Scientist: An arginine on a loop of sialic acid synthase sits amid the side chains of a 73-residue minibinder. Here are both chains.

Target: MTEFTAEFTTNHMGNFNVLMRMVEQAVDAGADYIKMQKKDVENFYTEEKLNSNYKSPYGHTYREYRKIFEFDRTDFDRFDEKCEDLDIEWFATPQDIKSLHFVLEYNMPYVKVASTNSRNDEMLTELRDKVPKNTGLVISIGGSTMNEVKDTLSHFPDHNIILQHCVSEYPVPPENLGLGNIPVLEEKFGSDRVSIGYSGHETGIGASLAAIDMGAELVERHFCLSRRSFVHHIEPSLEPDEFDELTTIVEEKDDYESYYEDLPDEAFETNFGMTELEKKFLEENTYSNEFLGEKSDYN

Starting binder: MYFSSKEEIKMLFEALLEELEGIDDPEEMKRTFLEFVEGFKEDHPYFTLNDNDVLVLKASVRFFLGIDDDDDF

Co-folded model of the target and the binder:
Amino acid sequence: MTEFTAEFTTNHMGNFNVLMRMVEQAVDAGADYIKMQKKDVENFYTEEKLNSNYKSPYGHTYREYRKIFEFDRTDFDRFDEKCEDLDIEWFATPQDIKSLHFVLEYNMPYVKVASTNSRNDEMLTELRDKVPKNTGLVISIGGSTMNEVKDTLSHFPDHNIILQHCVSEYPVPPENLGLGNIPVLEEKFGSDRVSIGYSGHETGIGASLAAIDMGAELVERHFCLSRRSFVHHIEPSLEPDEFDELTTIVEEKDDYESYYEDLPDEAFETNFGMTELEKKFLEENTYSNEFLGEKSDYN
Amino acid sequence: MYFSSKEEIKMLFEALLEELEGIDDPEEMKRTFLEFVEGFKEDHPYFTLNDNDVLVLKASVRFFLGIDDDDDF
């Protein structure tokens, strides 16, 4: 049965009361997991990026904007307790090694590896060595070629893995969805310890339902209380009633093809490798600006 | 004249920032926020705000104004 992750990303706006409401409503919407992020902002970005203008309701520099979304140990302890009280599991995407060590102090069912780190040998080595063998890894492979996926997997001979197809555009237009990657990944890499998931950055729920029909066993969607905020990447986020609709359809219906019949044929093509927009995203969101190497020689 | 939902929330947000500027008392701020939101909804009958919209808007306003308080509005 397909499971669902409510990815909170920055949609809590660094506000603990918003976070608590998001936990409650993700549970009510049928999420199986909540996902948090952790980032060492001062060391993740270049000083030039951190000092750049980023005028928003949440700050005037990129440093100010990003630091506000980061919860500390006290907040994470309270969040962990809330999740325990509501009987919901959670896990995290540590964006860097310091953040990995931070989140590993919690008993999580998975650790998430973002697309920005799926080709980062330093990060992958630390994950292999420090994530307990009985903790799964959810690895988004956006922008990866097939050879790069194979290389990523070679770091983890003993962990249970969920490979998540994704496209790092926010939102991803329907023609770029690359849903055809899902069955290709299953054929090439599927095993008793490697399964295939989907991390959707589209608007609406139709493409996520299509991903499930294509074989995704875990579906991650950005979750928000309301798209009426000014955080980045809010547009592909599902509000609670939309997330609930998605999970309810999968639980209750035998056939939901009508929810994605309007997708163009291109949505079902493969798209291994990196688009120019994905390249720009990865350049801006890699914790070392020196990790932007193209892996094209492996194709 | 009608606005899209996104344009209306931006108008509401900017108007709230002006209305709340200089208010130091948390209870006065909360009251002013709620009264302004209710008035805005009355003036824009096609614009709907649910409880989640209000919480998210309040969080954005508190953050922009530098109010990092865990108090519930």
């Amino acid at each position: 049965m397909t499971e669902f992750t409510a990815e909170f990303t920055t949609n809590h706006m660094g506000n603990f009361n918003v976070l608590m409401r998001m936990v409650e409503q993700a549970v009510d919407a049928g999420a199986d997991y909540i996902k948090m992020q952790k980032k060492d902002v001062e060391n993740f970005y270049t000083e030039e990026k951190l000092n750049s203008n980023y005028k928003s309701p949440y700050g005037h520099t990129y440093r100010e904007y990003r630091k506000i979304f980061e919860f500390d140990r006290t907040d994470f302890d309270r969040f962990d307790e809330k999740c325990e009280d509501l009987d919901i599991e959670w896990f995290a995407t540590p964006q860097d090694i310091k953040s990995l060590h931070f989140v590993l102090e919690y008993n999580m069912p998975y650790v998430k590896v973002a697309s920005t780190n799926s080709r980062n040998d330093e990060m992958l080595t630390e994950l292999r060595d420090k994530v307990p063998k009985n903790t799964g890894l959810v690895i988004s492979i956006g922008g990866s070629t097939m050879n790069e996926v194979k290389d990523t997997l070679s770091h983890f001979p003993d962990h249970n893995i969920i490979l998540q197809h994704c496209v790092s555009e926010y939102p991803v237009p329907p023609e770029n969805l690359g849903l055809g990657n899902i069955p290709v990944l299953e054929e090439k890499f599927g095993s008793d310890r490697v399964s295939i998931g989907y991390s959707g950055h589209e608007t609406g729920i139709g493409a996520s339902l299509a991903a499930i029909d294509m074989g995704a066993e875990l579906v991650e969607r950005h979750f928000c209380l309301s798209r009426r905020s000014f955080v980045h990447h809010i547009e592909p986020s599902l509000e609670p009633d939309e997330f609930d609709e998605l999970t309810t359809i999968v639980e209750e219906k035998d056939d939901y093809e009508s929810y994605y019949e309007d997708l163009p044929d291109e949505a079902f093509e493969t798209n291994f490798g990196m688009t120019e927009l994905e390249k720009k995203f990865l350049e801006e969101n890699t914790y070392s600006n020196e990790f932007l190497g193209e892996k094209s020689d492996y194709n | 004249m009608y606005f899209s939902s996104k344009e209306e929330i931006k108008m509401l947000f900017e108007a709230l920032l002006e209305e709340l500027e200089g208010i130091d008392d948390p209870e006065e701020m909360k009251r002013t926020f709620l009264e302004f939101v209710e008035g805005f909804k009355e003036d824009h009958p096609y614009f709907t705000l649910n409880d989640n919209d209000v919480l998210v808007l309040k969080a954005s306003v508190r953050f922009f104004l530098g109010i990092d308080d865990d108090d519930d509005f």

How do they meet?

Colleague: That target residue, Arg228, touches the binder's first helix, third helix and loops. The third helix also reaches the target's Met13, Arg21 and Tyr58. Every structure and binding effect here is computed, not measured.

Scientist: Does the binder mutant with L49K and F64K tend to improve or spoil binding?

Colleague: It spoils predicted binding badly. Leu49 lies against the target's Arg228, and Phe64 against its Ser56 and Pro57. With lysines, no reliable pose emerges. Burying charge may be costly, but either swap could be responsible.

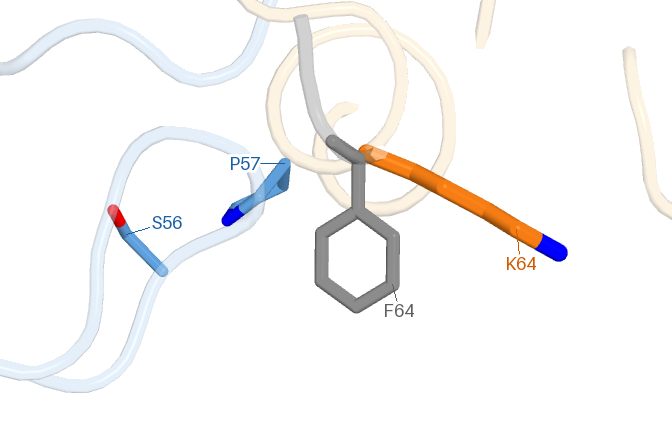
F64K is laid onto the earlier pose by target Ser56 and Pro57, with the old side chain gray, the new orange and target residues blue. Here and below, any dashes link polar atoms that lie close in one sampled model; the text follows the consensus of the predictions, so the two can differ.

Scientist: Is the mutant with N52M and S60A worse than the current lead?

Colleague: Yes, it is predicted to be worse. Asn52, on the third helix, hydrogen bonds to the target's Arg21 and Gln25. Methionine keeps touching them but loses those bonds, a likely cost. Ser60 and Ala60 both only graze the target.

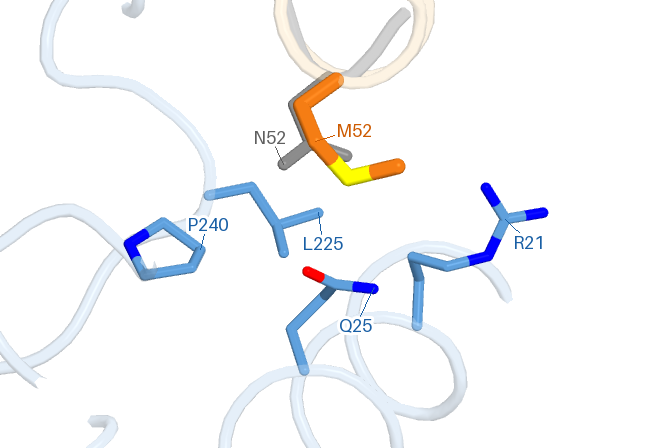
N52M is shown with target Arg21, Gln25, Leu225 and Pro240.

Scientist: With F64M and D72K, should we expect improvement?

Colleague: No, expect no meaningful change, so the starting design stays. Met64 loses the target's Ser56 but still covers Pro57, suggesting another nonpolar side chain can serve. Loop position 72 makes no lasting contact either way.

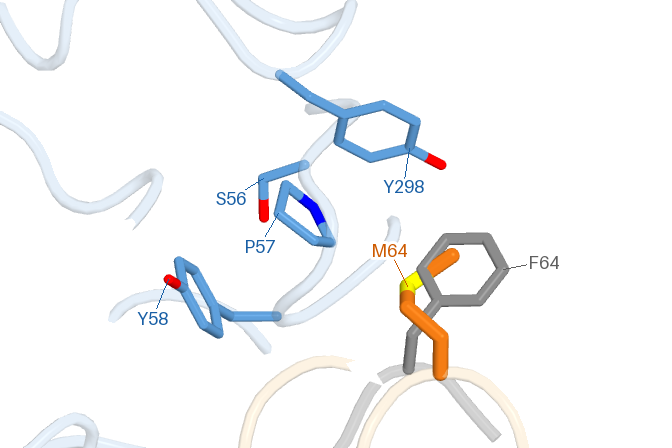
F64M is shown with target Ser56, Pro57 and Tyr58.

Scientist: What happens to predicted affinity with F13V and D53L?

Colleague: Predicted affinity falls. The binder's smaller Val13 keeps the target's Phe230 but loses Pro57. Leu53 gives up Asp53's salt bridge to Arg228 and hydrogen bond to Ser226. The binder's Glu8 gains a bridge to Arg228, apparently without making up the loss.

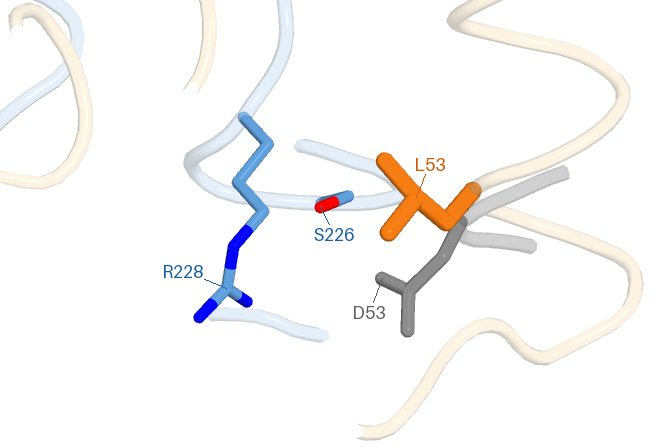
D53L is shown with target Ser226 and Arg228.

Scientist: Do I9F and F73Y hurt or help?

Colleague: They help predicted binding, and this mutant becomes the current lead. Ile9, on the first helix, touches the target's Arg228, while Phe9 reaches Phe230 too. An aromatic ring plausibly suits both the flat guanidinium and the neighbouring ring. Position 73 has no stable contact before or after, though its effect isn't isolated.

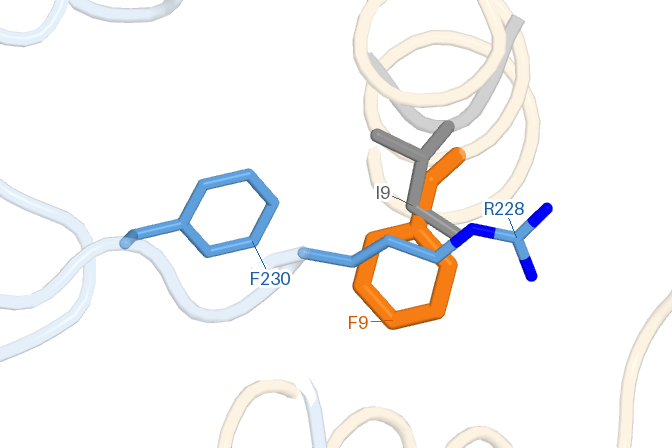
I9F is shown with target Arg228 and Phe230.

Scientist: Would E14V with N52L improve or spoil binding?

Colleague: The prediction is that they spoil it. Position 14 stays off the interface. Leu52 adds contact with the target's Pro240 but, like methionine, forfeits the hydrogen bonds to Arg21 and Gln25. Polar pairing seems to matter more here than extra packing.

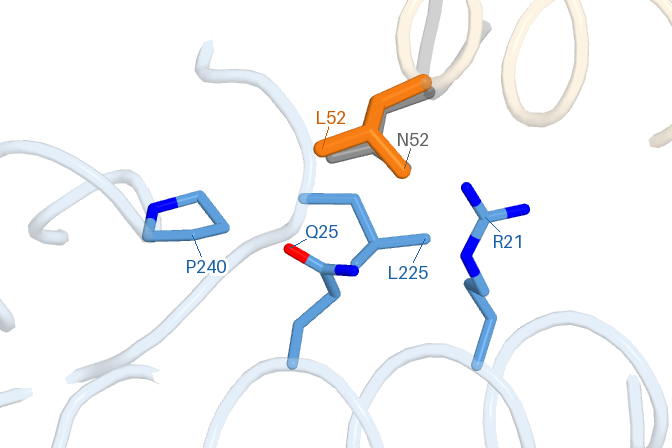
N52L is shown with target Arg21, Gln25, Leu225 and Pro240.

Scientist: Does the mutant with K6E and F47Y bind worse than the current lead?

Colleague: Yes, far worse in the prediction. Lys6 hydrogen bonds to the backbone of the target's Ser229, whereas Glu6 forms a salt bridge with Arg228. Tyr47 adds a hydrogen bond to Arg228 to phenylalanine's packing. But the pose shifts, and the binder's Ser5 and Thr48 lose their bonds to that arginine. The new partners may displace a better arrangement.

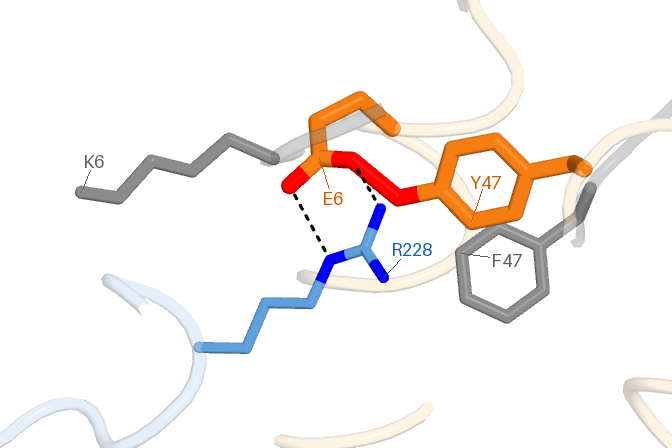
K6E and F47Y are shown with target Arg228, the old binder laid onto the new pose.

Scientist: Should we expect a gain from F9Y and D53S?

Colleague: No, expect a steep decline. Tyr9 keeps the ring's contacts and adds a hydrogen bond to the backbone of the target's Arg228. Ser53 loses aspartate's salt bridge and its bond to Ser226. Leucine loses the same links, making position 53 the likelier cause.

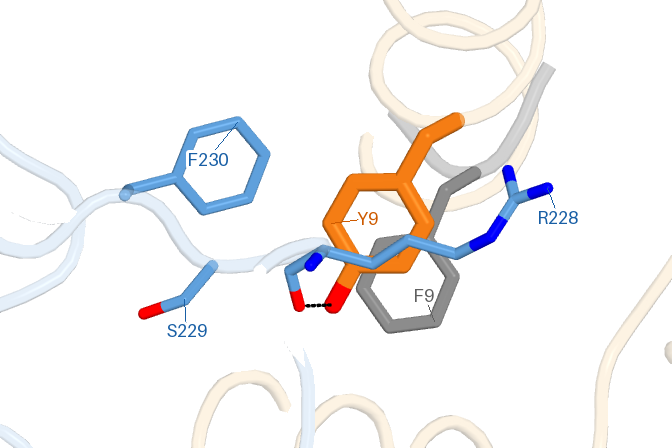
F9Y is shown with target Arg228, Ser229 and Phe230.

Scientist: How does predicted affinity respond to F63I and F64R?

Colleague: It drops. Ile63 keeps Phe63's contacts with the target's Tyr58 and Ile68 and adds Met13, while Arg64 still touches Pro57. Elsewhere, the binder's Ser5 loses its bond to Arg228, and its Phe13 leaves Pro57. Trading rings for a shorter chain and a charge may loosen the fit.

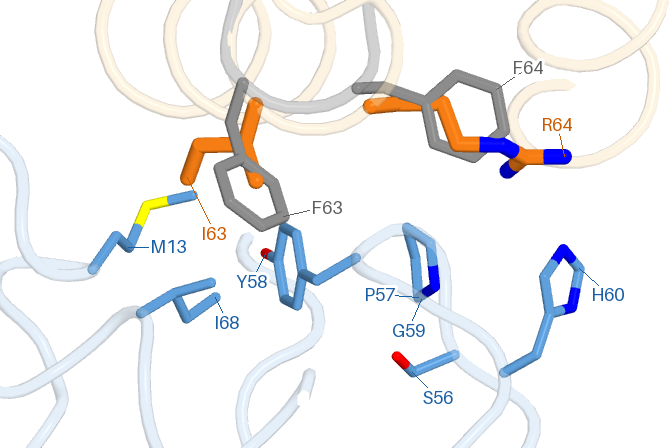
F63I and F64R are shown with target Met13, Pro57, Tyr58 and Ile68.

Scientist: Do E14I and V56F help or hurt?

Colleague: They hurt predicted binding severely. Glu14 has no regular target partner, but Val56 nestles against the target's Met13 and Ser229. The mutant has no dependable pose, perhaps because phenylalanine is too bulky for that space.

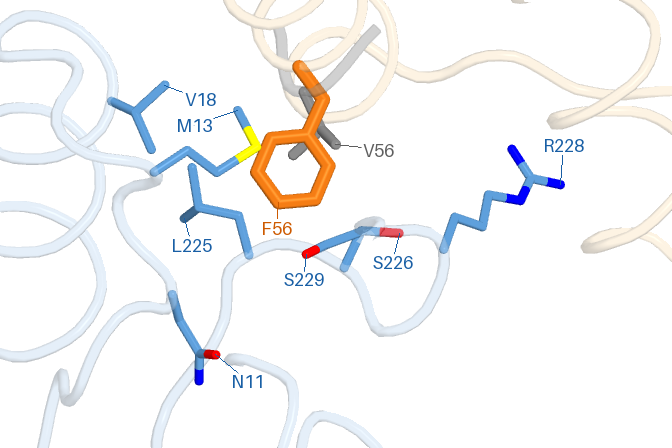
V56F is shown with target Met13, Leu225, Ser226 and Ser229.

Scientist: Do N52W and L55E tend to improve binding or spoil it?

Colleague: They are predicted to spoil it badly. Trp52 touches the target's Arg21, Gln25 and Leu225 without asparagine's hydrogen bonds. Glu55 gains a salt bridge to Arg21 but loses leucine's nonpolar contact with Val18. Both losses could contribute.

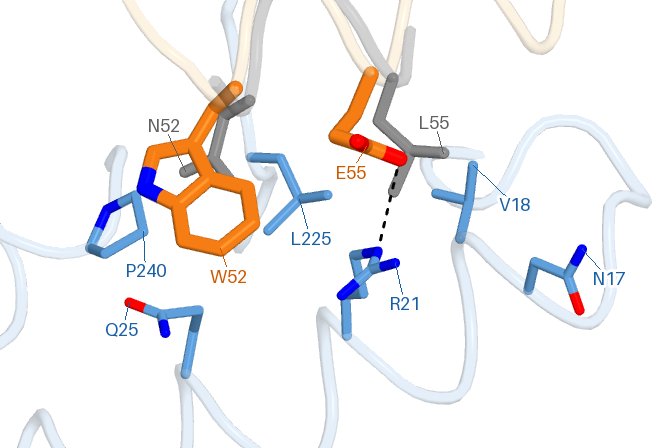
N52W and L55E are shown with target Val18, Arg21, Gln25 and Leu225.

Scientist: Is the mutant with S5F and F63Y a weaker binder than the current lead?

Colleague: Yes, it is modelled as weaker. Phe5 trades serine's hydrogen bond to the target's Arg228 for contact with Phe230. Tyr63 keeps Tyr58 and Ile68. The pose moves, bringing the binder's Phe3 onto the target, but the contacts don't single out a cause.

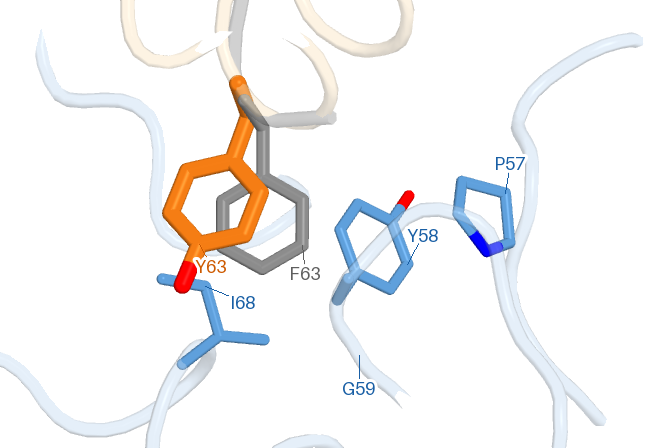
F63Y is shown with target Pro57, Tyr58 and Ile68.

Scientist: If we introduce K6R and A59V, should the binder improve?

Colleague: Yes, improvement is expected, making this the current lead. Arg6 keeps lysine's bond to the target's Ser229 backbone and adds one to Arg227's, as suits a guanidinium rich in donors. Ala59 touches the target's Asn15, while the larger Val59 also reaches Met13 and Val18. Either swap could supply the gain.

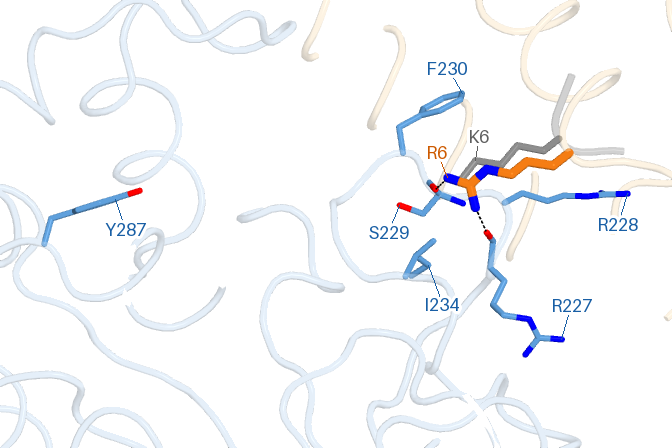
K6R is shown with target Arg227, Arg228, Ser229 and Phe230.

Scientist: What do K10F and D68H do to predicted affinity?

Colleague: It holds steady, so neither is kept. Phe10 rests on the target's Phe230 just as Lys10 does, and the binder's position 68 makes no persistent contact in either form.

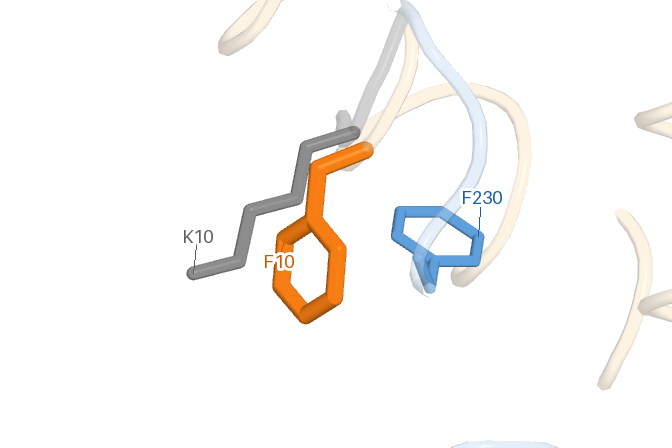
K10F is shown with target Phe230.

Scientist: Which design is best overall?

Colleague: The one carrying K6R, I9F, A59V and F73Y, predicted to bind far better than the start, with a confidently modelled interface.

Final binder: MYFSSREEFKMLFEALLEELEGIDDPEEMKRTFLEFVEGFKEDHPYFTLNDNDVLVLKVSVRFFLGIDDDDDY

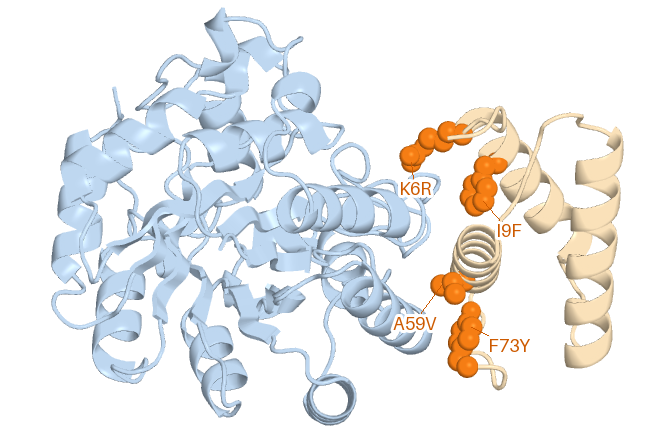
The final complex shows the target pale blue, the binder pale orange and changed side chains as orange spheres.

Scientist: So what does this target want?

Colleague: Around its Arg228 loop, the predictions favor aspartate at binder position 53 for the salt bridge, phenylalanine at 9 against Arg228 and Phe230, and arginine at 6 for backbone hydrogen bonds. They favor asparagine at 52, facing the target's Arg21 and Gln25. Nonpolar contact comes from binder Leu55, compact valines at 56 and 59 by the target's Met13, and phenylalanines at 13, 63 and 64, with methionine tolerated at 64.

Since the swaps come in pairs, the warnings are inferences. The predictions argue against losing Asp53, nonpolar residues at 52, bulk at 56 and positive charge at 64. They also caution against new salt bridges that come at the price of existing packing or hydrogen bonds.